The target is DUF2188 domain-containing protein, from Bacteroidota, shown here as a sequence that may be one domain of it: MRRFHLTPVFQFWLLKEDGDKTSYKVFKTNKKIAIKKCAEELNLLGSGVSLIIHKRDGKFQEERTYPRKADPKSSPG
The binder is a nanobody, numbered straight along the chain like the target, and it starts as: QVQLVESGGGSVQPGESLRLSCQASGRTFSLMTMAWYRQAPGKQRELVARIDTRGRTTYGDSAWGRFTISRDNTRNTVYLQMTSLNVEDTAVYYCNGVLWDPDDPGTADVYWGRGTQVTVSS

This is the structural model for those sequences.
């Protein structure tokens, strides 16, 4: 499973995939908005991915998995 | 997704010149602010030169008067012309690109090349 981290850098939030040495996304927003934008990006990838969300001090806060989807058994597909 | 590939590094003697090139993949080069950074062993990565989408340039203290950044949007390429090189210019030189979302100014994609070595020694 691909794994991403949302980490604080100065006044910004940085979204980076583990092992990617060449690219990342930066959000000049508060944490709530940055998490929402991560969800928008990661929901579009078409396969399951993990997001590790960090606190302002850099420590682990929580892990989320994307995409989020409706109950498959109740939705004709 | 943008990939940046540097070229033009090598070994030269003090006082000589080098021209670095960085070619970007994809269709967004003209929308990106491009820059060159460098990192010498044991030192932090530092800005050398930056060029925005309108062609405006900014130079780091180490590059003042000796280096010129330029871009060619038809070739998706940014250049660093380095003159009057000295041993303190020895470093890995990295191409950097920043793509700001015009509809969301709080969001940017940041891209780095893998670097090209420049060595200045007598």
């Amino acid at each position: 499973m691909r794994r991403f981290h949302l980490t604080p850098v100065f006044q910004f939030w940085l979204l980076k995939e583990d092992g990617d040495k060449t690219s990342y996304k930066v959000f000049k927003t508060n944490k709530k908005i940055a998490i929402k934008k991560c969800a928008e990006e990661l929901n579009l990838l078409g396969s399951g991915v993990s997001l590790i969300i960090h606190k302002r001090d850099g420590k682990f806060q929580e892990e989320r998995t994307y995409p989020r989807k409706a109950d498959p058994k109740s939705s004709p597909g | 997704q943008v990939q940046l590939v540097e070229s033009g590094g090598g070994s030269v003697q003090p006082g000589e010149s080098l021209r670095l090139s960085c070619q970007a993949s994809g269709r967004t080069f003209s929308l990106m602010t491009m820059a060159w950074y460098r990192q010498a062993p044991g030192k932090q990565r530092e800005l050398v030169a930056r060029i925005d989408t309108r062609g405006r340039t900014t130079y780091g203290d180490s590059a003042w008067g000796r280096f010129t950044i330029s871009r060619d949007n038809t070739r998706n390429t940014v250049y660093l012309q380095m003159t009057s090189l000295n041993v303190e210019d020895t470093a890995v030189y990295y191409c950097n690109g920043v793509l700001w979302d015009p509809d969301d100014p709080g969001t940017a994609d940041v891209y780095w090349g893998r670097g090209t070595q420049v060595t200045v020694s007598s």
Every structure and every effect on binding described here is a model's prediction, and experiments could turn out differently.

The first candidate is Thr107Trp, in CDR3, the nanobody's third binding loop. In the Thr107Trp variant, recognition of the target is predicted to be far poorer than in the starting design, which stays the incumbent. Thr107 is a small residue resting against the target's Lys25 and Phe27, on a strand. With tryptophan, the model settles on no placement firm enough to read contacts from. A likely reason is size: the bulky ring system may not fit where threonine did.

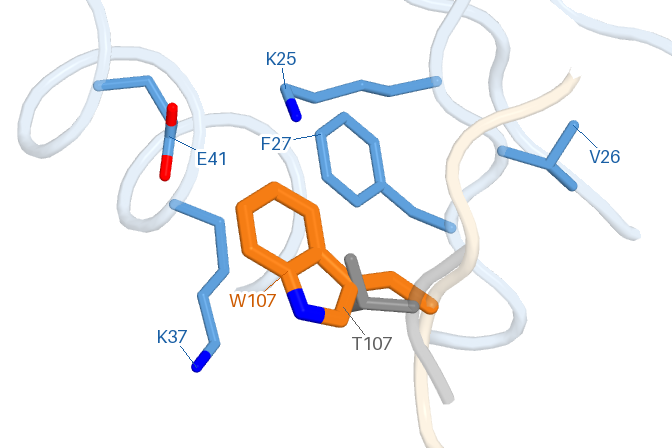
Close-up of Thr107Trp, with the old side chain in gray, the new one in orange and target residues Lys25, Val26, Phe27, Lys37 and Glu41 in blue. The close-ups each come from a single predicted structure, whose polar contacts are dashed; some don't hold up in repeat predictions, and the text doesn't count them.

The next candidate is Gly106Gln, one position earlier in CDR3. What happens to binding with Gly106Gln is that it is predicted to go up, and the edit is carried forward into a new incumbent. Gly106 pairs backbone to backbone with the target's Lys28, in a loop, and has no side chain to add. Gln106 keeps that pairing, its side chain hydrogen-bonds to the backbone of Lys28, and it also rests against Lys28 and Thr29. The added polar reach probably helps, even though the binder's Asp109 loses its packing against Lys25 while keeping its salt bridge there.

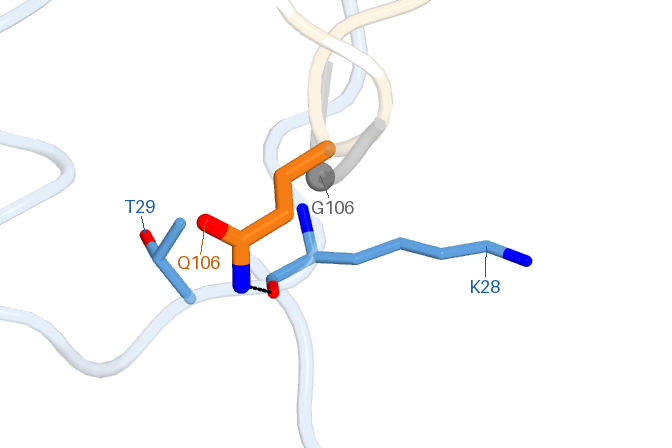
Close-up of Gly106Gln, with target residues Lys28 and Thr29.

Asp104His follows, at a CDR3 position facing the target's helix. The Asp104His variant is a drop: it is predicted to bind the target worse, and the incumbent stays. Asp104 forms a salt bridge with the target's Lys37. His104 keeps only a marginal contact with that lysine. Histidine cannot offer the negative charge that aspartate does, so the lost pairing may contribute, though this one edit cannot show how much the salt bridge is worth.

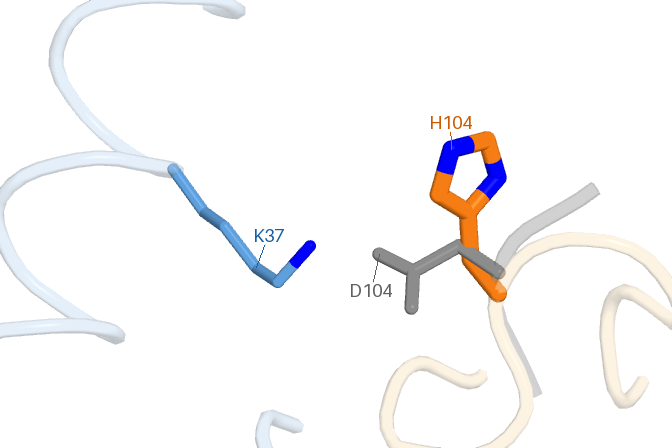
Close-up of Asp104His, with target residue Lys37.

Now Val110Ser, near the end of CDR3. In this binder, Val110Ser is predicted to reduce binding by a large margin, and it is set aside. Val110 pairs through its backbone with the target's Tyr24, on a strand, and its greasy side chain lies against the same tyrosine. The model offers no trustworthy placement for the serine variant, so its contacts cannot be compared. Serine is smaller and polar, and probably makes a poor substitute beside an aromatic residue.

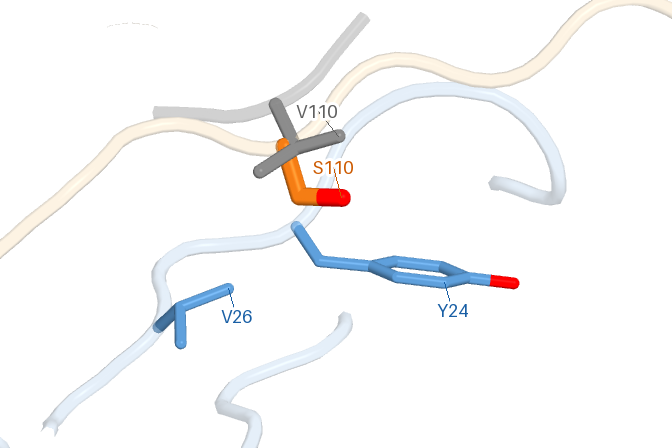
Close-up of Val110Ser, with target residues Tyr24 and Val26.

The same position is tried again with Val110Lys. In the Val110Lys variant, recognition of the target is predicted to be far poorer than in the incumbent, which keeps its valine. That valine supplies both a backbone pairing and a nonpolar contact at the target's Tyr24. With lysine, the modelled complex is again too uncertain to read. A long, positively charged side chain is likely a bad match for this spot, all the more so on a target with several lysines nearby.

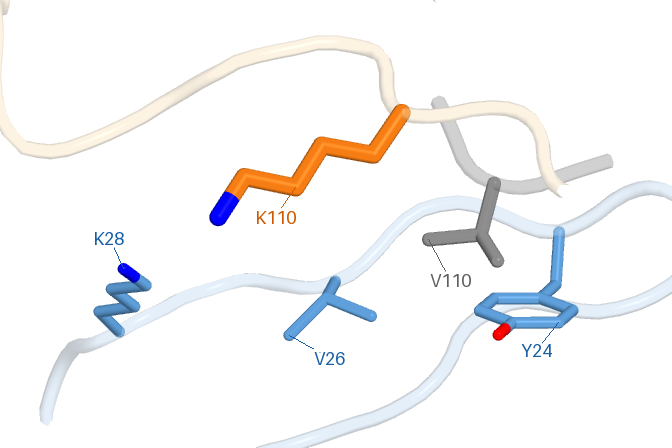
Close-up of Val110Lys, with target residues Tyr24, Val26 and Lys28.

Asp104Pro returns to the position facing the helix. What happens to binding with Asp104Pro is that it is predicted to stay about where it was, so the edit is not adopted. The salt bridge from Asp104 to the target's Lys37 disappears, and Pro104 makes no lasting contact of its own. Elsewhere, the binder's Gln1 gains a hydrogen bond to the target's Ser23, while Gln106 loses its side-chain bond to the Lys28 backbone. The contacts don't settle why the result is level. Proline's rigidity might offset some of the loss, but the salt bridge evidently isn't the whole story here.

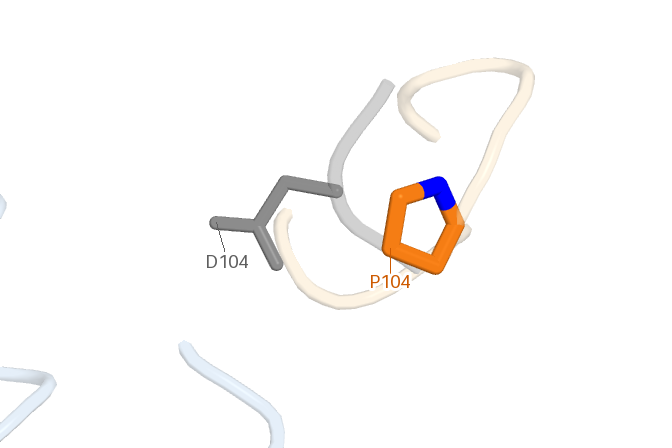
Close-up of Asp104Pro, with the old binder laid onto the new pose and no target residue close enough to be drawn.

The next candidate is Thr107Ala, which trims a side chain in mid-loop. The Thr107Ala variant is a drop: it is predicted to bind the target worse, and threonine stays in the incumbent. Thr107 touches both Lys25 and Phe27 of the target. Ala107 still meets Phe27 but loses Lys25. Alanine is smaller and lacks the hydroxyl group, so the likeliest cost is simply lost contact.

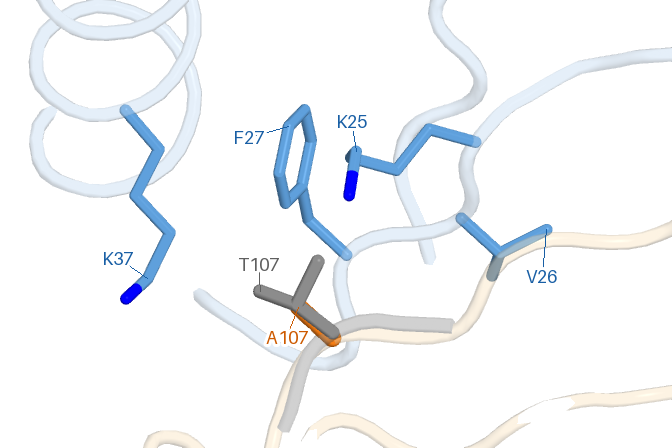
Close-up of Thr107Ala, with target residues Lys25, Val26, Phe27 and Lys37.

Ala108Gln enlarges the neighboring CDR3 residue. In this binder, Ala108Gln is not predicted to alter binding noticeably, and the incumbent keeps its alanine. Ala108 pairs backbone to backbone with the target's Val26, on a strand, and Gln108 preserves that. The longer side chain also reaches the target's Lys28, but the binder's Trp100 gives up its own contact with Lys28, and Gln106 loses its side-chain hydrogen bond there. The new contact probably just replaces old ones.

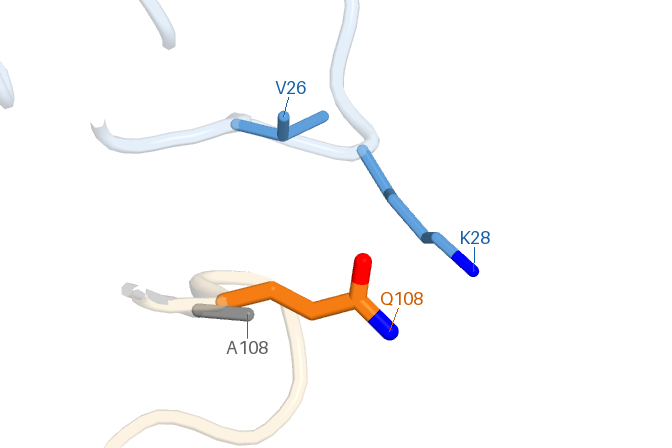
Close-up of Ala108Gln, with target residues Val26 and Lys28.

Asp109His comes next, still in CDR3. In the Asp109His variant, recognition of the target is predicted to be better than in the incumbent, so histidine is carried forward alongside Gln106. Asp109 holds a salt bridge with the target's Lys25. His109 gives that up and lies against the same lysine instead, while Gln106 loses its side-chain bond to the Lys28 backbone. On a tally of polar contacts this looks like a loss, so the contacts don't fully explain the gain. One possibility is that histidine's flat aromatic ring suits the long carbon chain of Lys25.

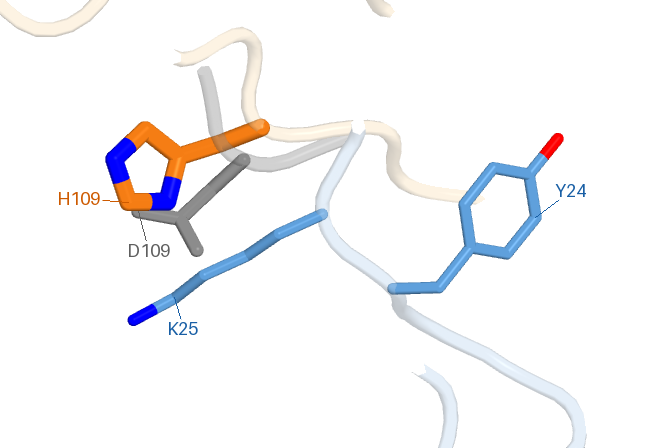
Close-up of Asp109His, with target residues Tyr24 and Lys25.

Thr107Glu brings a negative charge to the middle of the loop. What happens to binding with Thr107Glu is that it is predicted to go down sharply, and threonine stays. Where Thr107 rests against the target's Lys25 and Phe27, Glu107 forms salt bridges with Lys25 and Lys37 and also touches Phe27 and Lys37. That looks richer on paper, yet it fares far worse. The contacts don't explain it. Perhaps the cost of burying a charge beside Phe27 outweighs the new pairings.

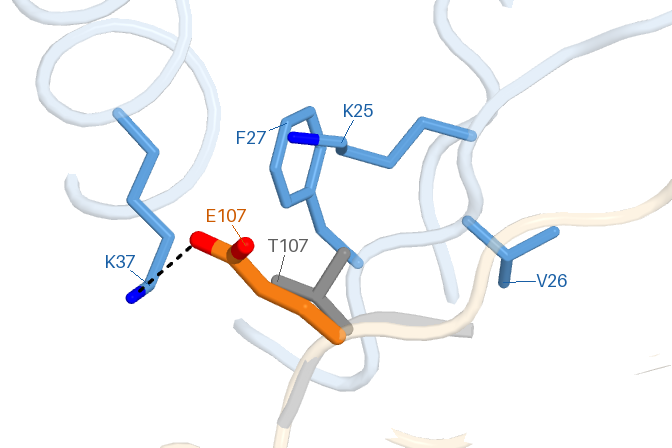
Close-up of Thr107Glu, with target residues Lys25, Val26, Phe27 and Lys37.

Asp104Phe puts an aromatic ring near the target's helix. The Asp104Phe variant is a drop: it is predicted to bind the target much worse, so the incumbent keeps aspartate. Asp104's salt bridge with the target's Lys37 gives way to packing against Thr29 and Lys37, and the binder's Gln106 gains contact with Lys28. More surface is touched, but to no benefit. A large, greasy ring is probably a poor exchange for a charged group beside a lysine.

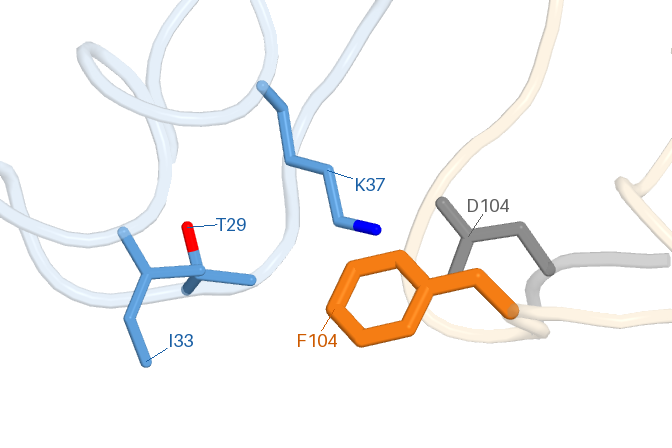
Close-up of Asp104Phe, with target residues Thr29, Ile33 and Lys37.

Val110Phe is another substitution at the position beside Tyr24. In this binder, Val110Phe is not predicted to change binding to any clear degree, and valine remains. Phe110 keeps the backbone pairing with the target's Tyr24 and the contact with its side chain, and adds contact with Val26. The ring is nonpolar like valine, which may be why it is tolerated, but the extra contact brings no visible gain.

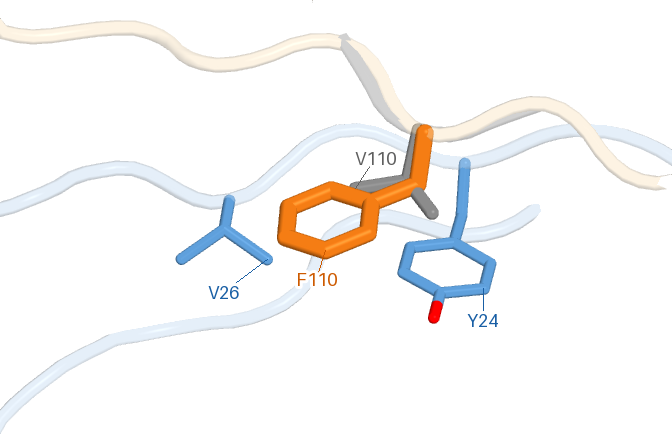
Close-up of Val110Phe, with target residues Tyr24 and Val26.

Ala108Gly removes a single methyl group from CDR3. In the Ala108Gly variant, recognition of the target is predicted to be far poorer than in the incumbent, which is unchanged. The backbone pairing with the target's Val26 survives, and the binder's Gln106 even regains its side-chain bond to the Lys28 backbone. The listed contacts therefore don't account for the fall. Glycine is the most flexible residue, so a looser loop that is costlier to hold in place is a plausible cause.

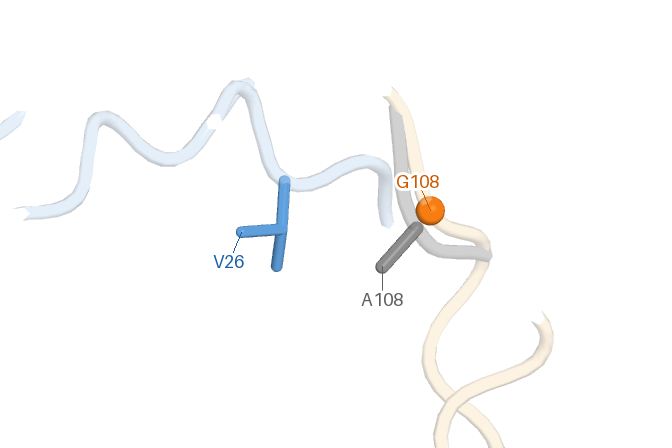
Close-up of Ala108Gly, with target residue Val26.

Val110Thr swaps valine for a side chain of nearly the same shape. What happens to binding with Val110Thr is that it is predicted to go down, and the incumbent holds. Thr110 makes the same kinds of contact as Val110: the backbone pairing with the target's Tyr24 and packing against it. What differs is polarity, since a hydroxyl replaces a methyl, and that is the likeliest source of the loss.

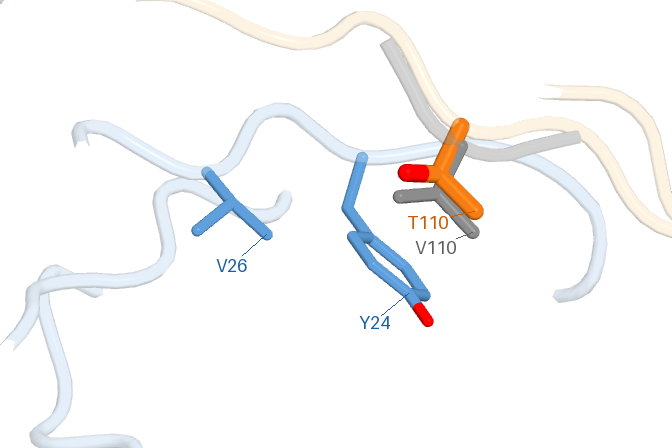
Close-up of Val110Thr, with target residues Tyr24 and Val26.

Thr107Tyr tests an aromatic residue in mid-loop. The Thr107Tyr variant is a drop: it is predicted to bind the target far worse, and threonine stays put. The incumbent's Thr107 sits against the target's Lys25 and Phe27. For tyrosine the model gives no placement reliable enough to describe. Bulk is again the simplest suspect, as tyrosine is much larger than threonine.

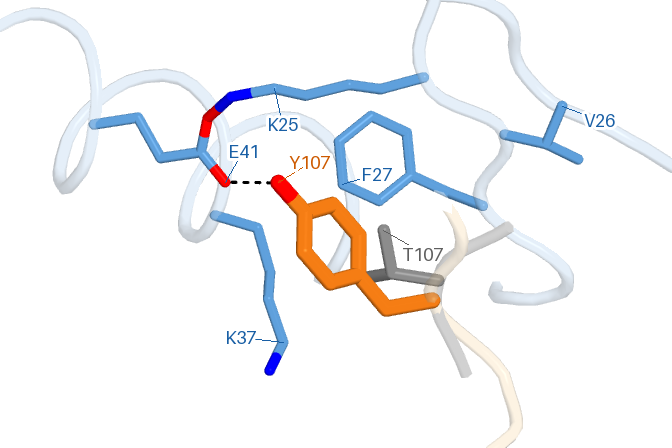
Close-up of Thr107Tyr, with target residues Lys25, Val26, Phe27, Lys37 and Glu41.

Trp100Gly falls at the early part of CDR3. In this binder, Trp100Gly is predicted to reduce binding greatly, so the tryptophan is retained. Trp100 lies against the target's Lys28, its broad ring covering part of that side chain. Glycine has nothing to put there, and the modelled complex becomes too uncertain to interpret. Losing a large aromatic surface, and perhaps some of the loop's stiffness, is the probable reason.

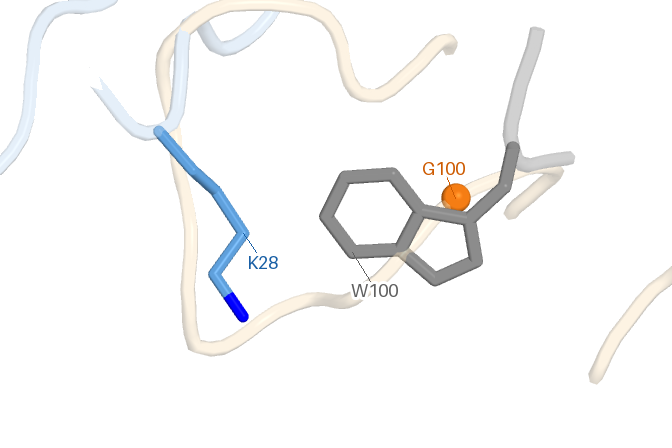
Close-up of Trp100Gly, laid onto the earlier design's pose, with target residue Lys28.

Asp104Asn keeps the size of the side chain but removes its charge. In the Asp104Asn variant, recognition of the target is predicted to be far poorer than in the incumbent, and aspartate remains. The salt bridge with the target's Lys37 shrinks to a slight contact, though the binder's Gln106 regains its side-chain bond to the Lys28 backbone. With shape nearly constant, the missing negative charge is the natural suspect. The level result with proline still warns against treating that charge as indispensable.

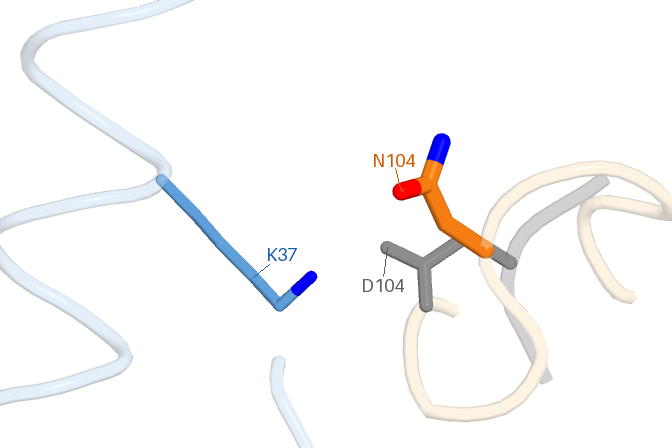
Close-up of Asp104Asn, with target residue Lys37.

Val110Met offers a longer nonpolar side chain. What happens to binding with Val110Met is that it is predicted to go down sharply, and valine stays. Met110 keeps the backbone pairing and packing at the target's Tyr24 and adds contact with Val26, just as phenylalanine does, yet phenylalanine holds level. The contacts don't explain the difference. Methionine's floppier chain may be part of it.

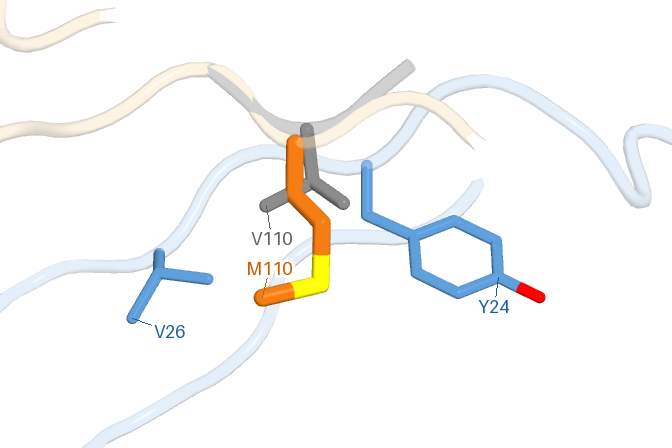
Close-up of Val110Met, with target residues Tyr24 and Val26.

The overall best is therefore the starting nanobody with Gly106Gln and Asp109His, predicted to bind far better than the start, through an interface modelled with moderate confidence: QVQLVESGGGSVQPGESLRLSCQASGRTFSLMTMAWYRQAPGKQRELVARIDTRGRTTYGDSAWGRFTISRDNTRNTVYLQMTSLNVEDTAVYYCNGVLWDPDDPQTAHVYWGRGTQVTVSS

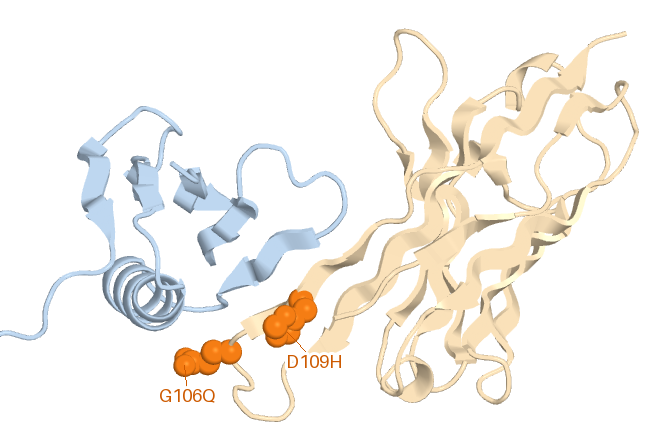
The whole final complex, with the target in pale blue, the binder in pale orange and the side chains that differ from the start as orange spheres.

What this target wants, as far as the predictions go, is a CDR3 that runs along its strand from Ser23 to Phe27 and on to Lys28 and Thr29, held largely by backbone pairing. Position 110, against Tyr24, favors a compact nonpolar side chain: valine is best, phenylalanine ties, and serine, threonine, lysine and methionine all lose. Position 107, against Lys25 and Phe27, favors threonine. Alanine gives up some binding, while tryptophan, tyrosine and glutamate cost far more.

Position 108 needs its backbone pairing with Val26 but accepts either alanine or glutamine; glycine is best avoided. Position 106 gains from glutamine over glycine, and position 109 from histidine over aspartate, although the contacts only partly explain the second gain. Position 100 favors tryptophan over glycine against Lys28, the only swap tried there. Position 104 favors aspartate facing Lys37. Proline matches it, while histidine, asparagine and phenylalanine do worse.

The broader lesson is restraint. This surface is rich in lysines, but adding negative charge is not a dependable recipe: glutamate at 107 gains salt bridges and loses badly, while histidine at 109 gives one up and improves. The predictions favor side chains that suit their immediate surroundings over those that merely add contacts.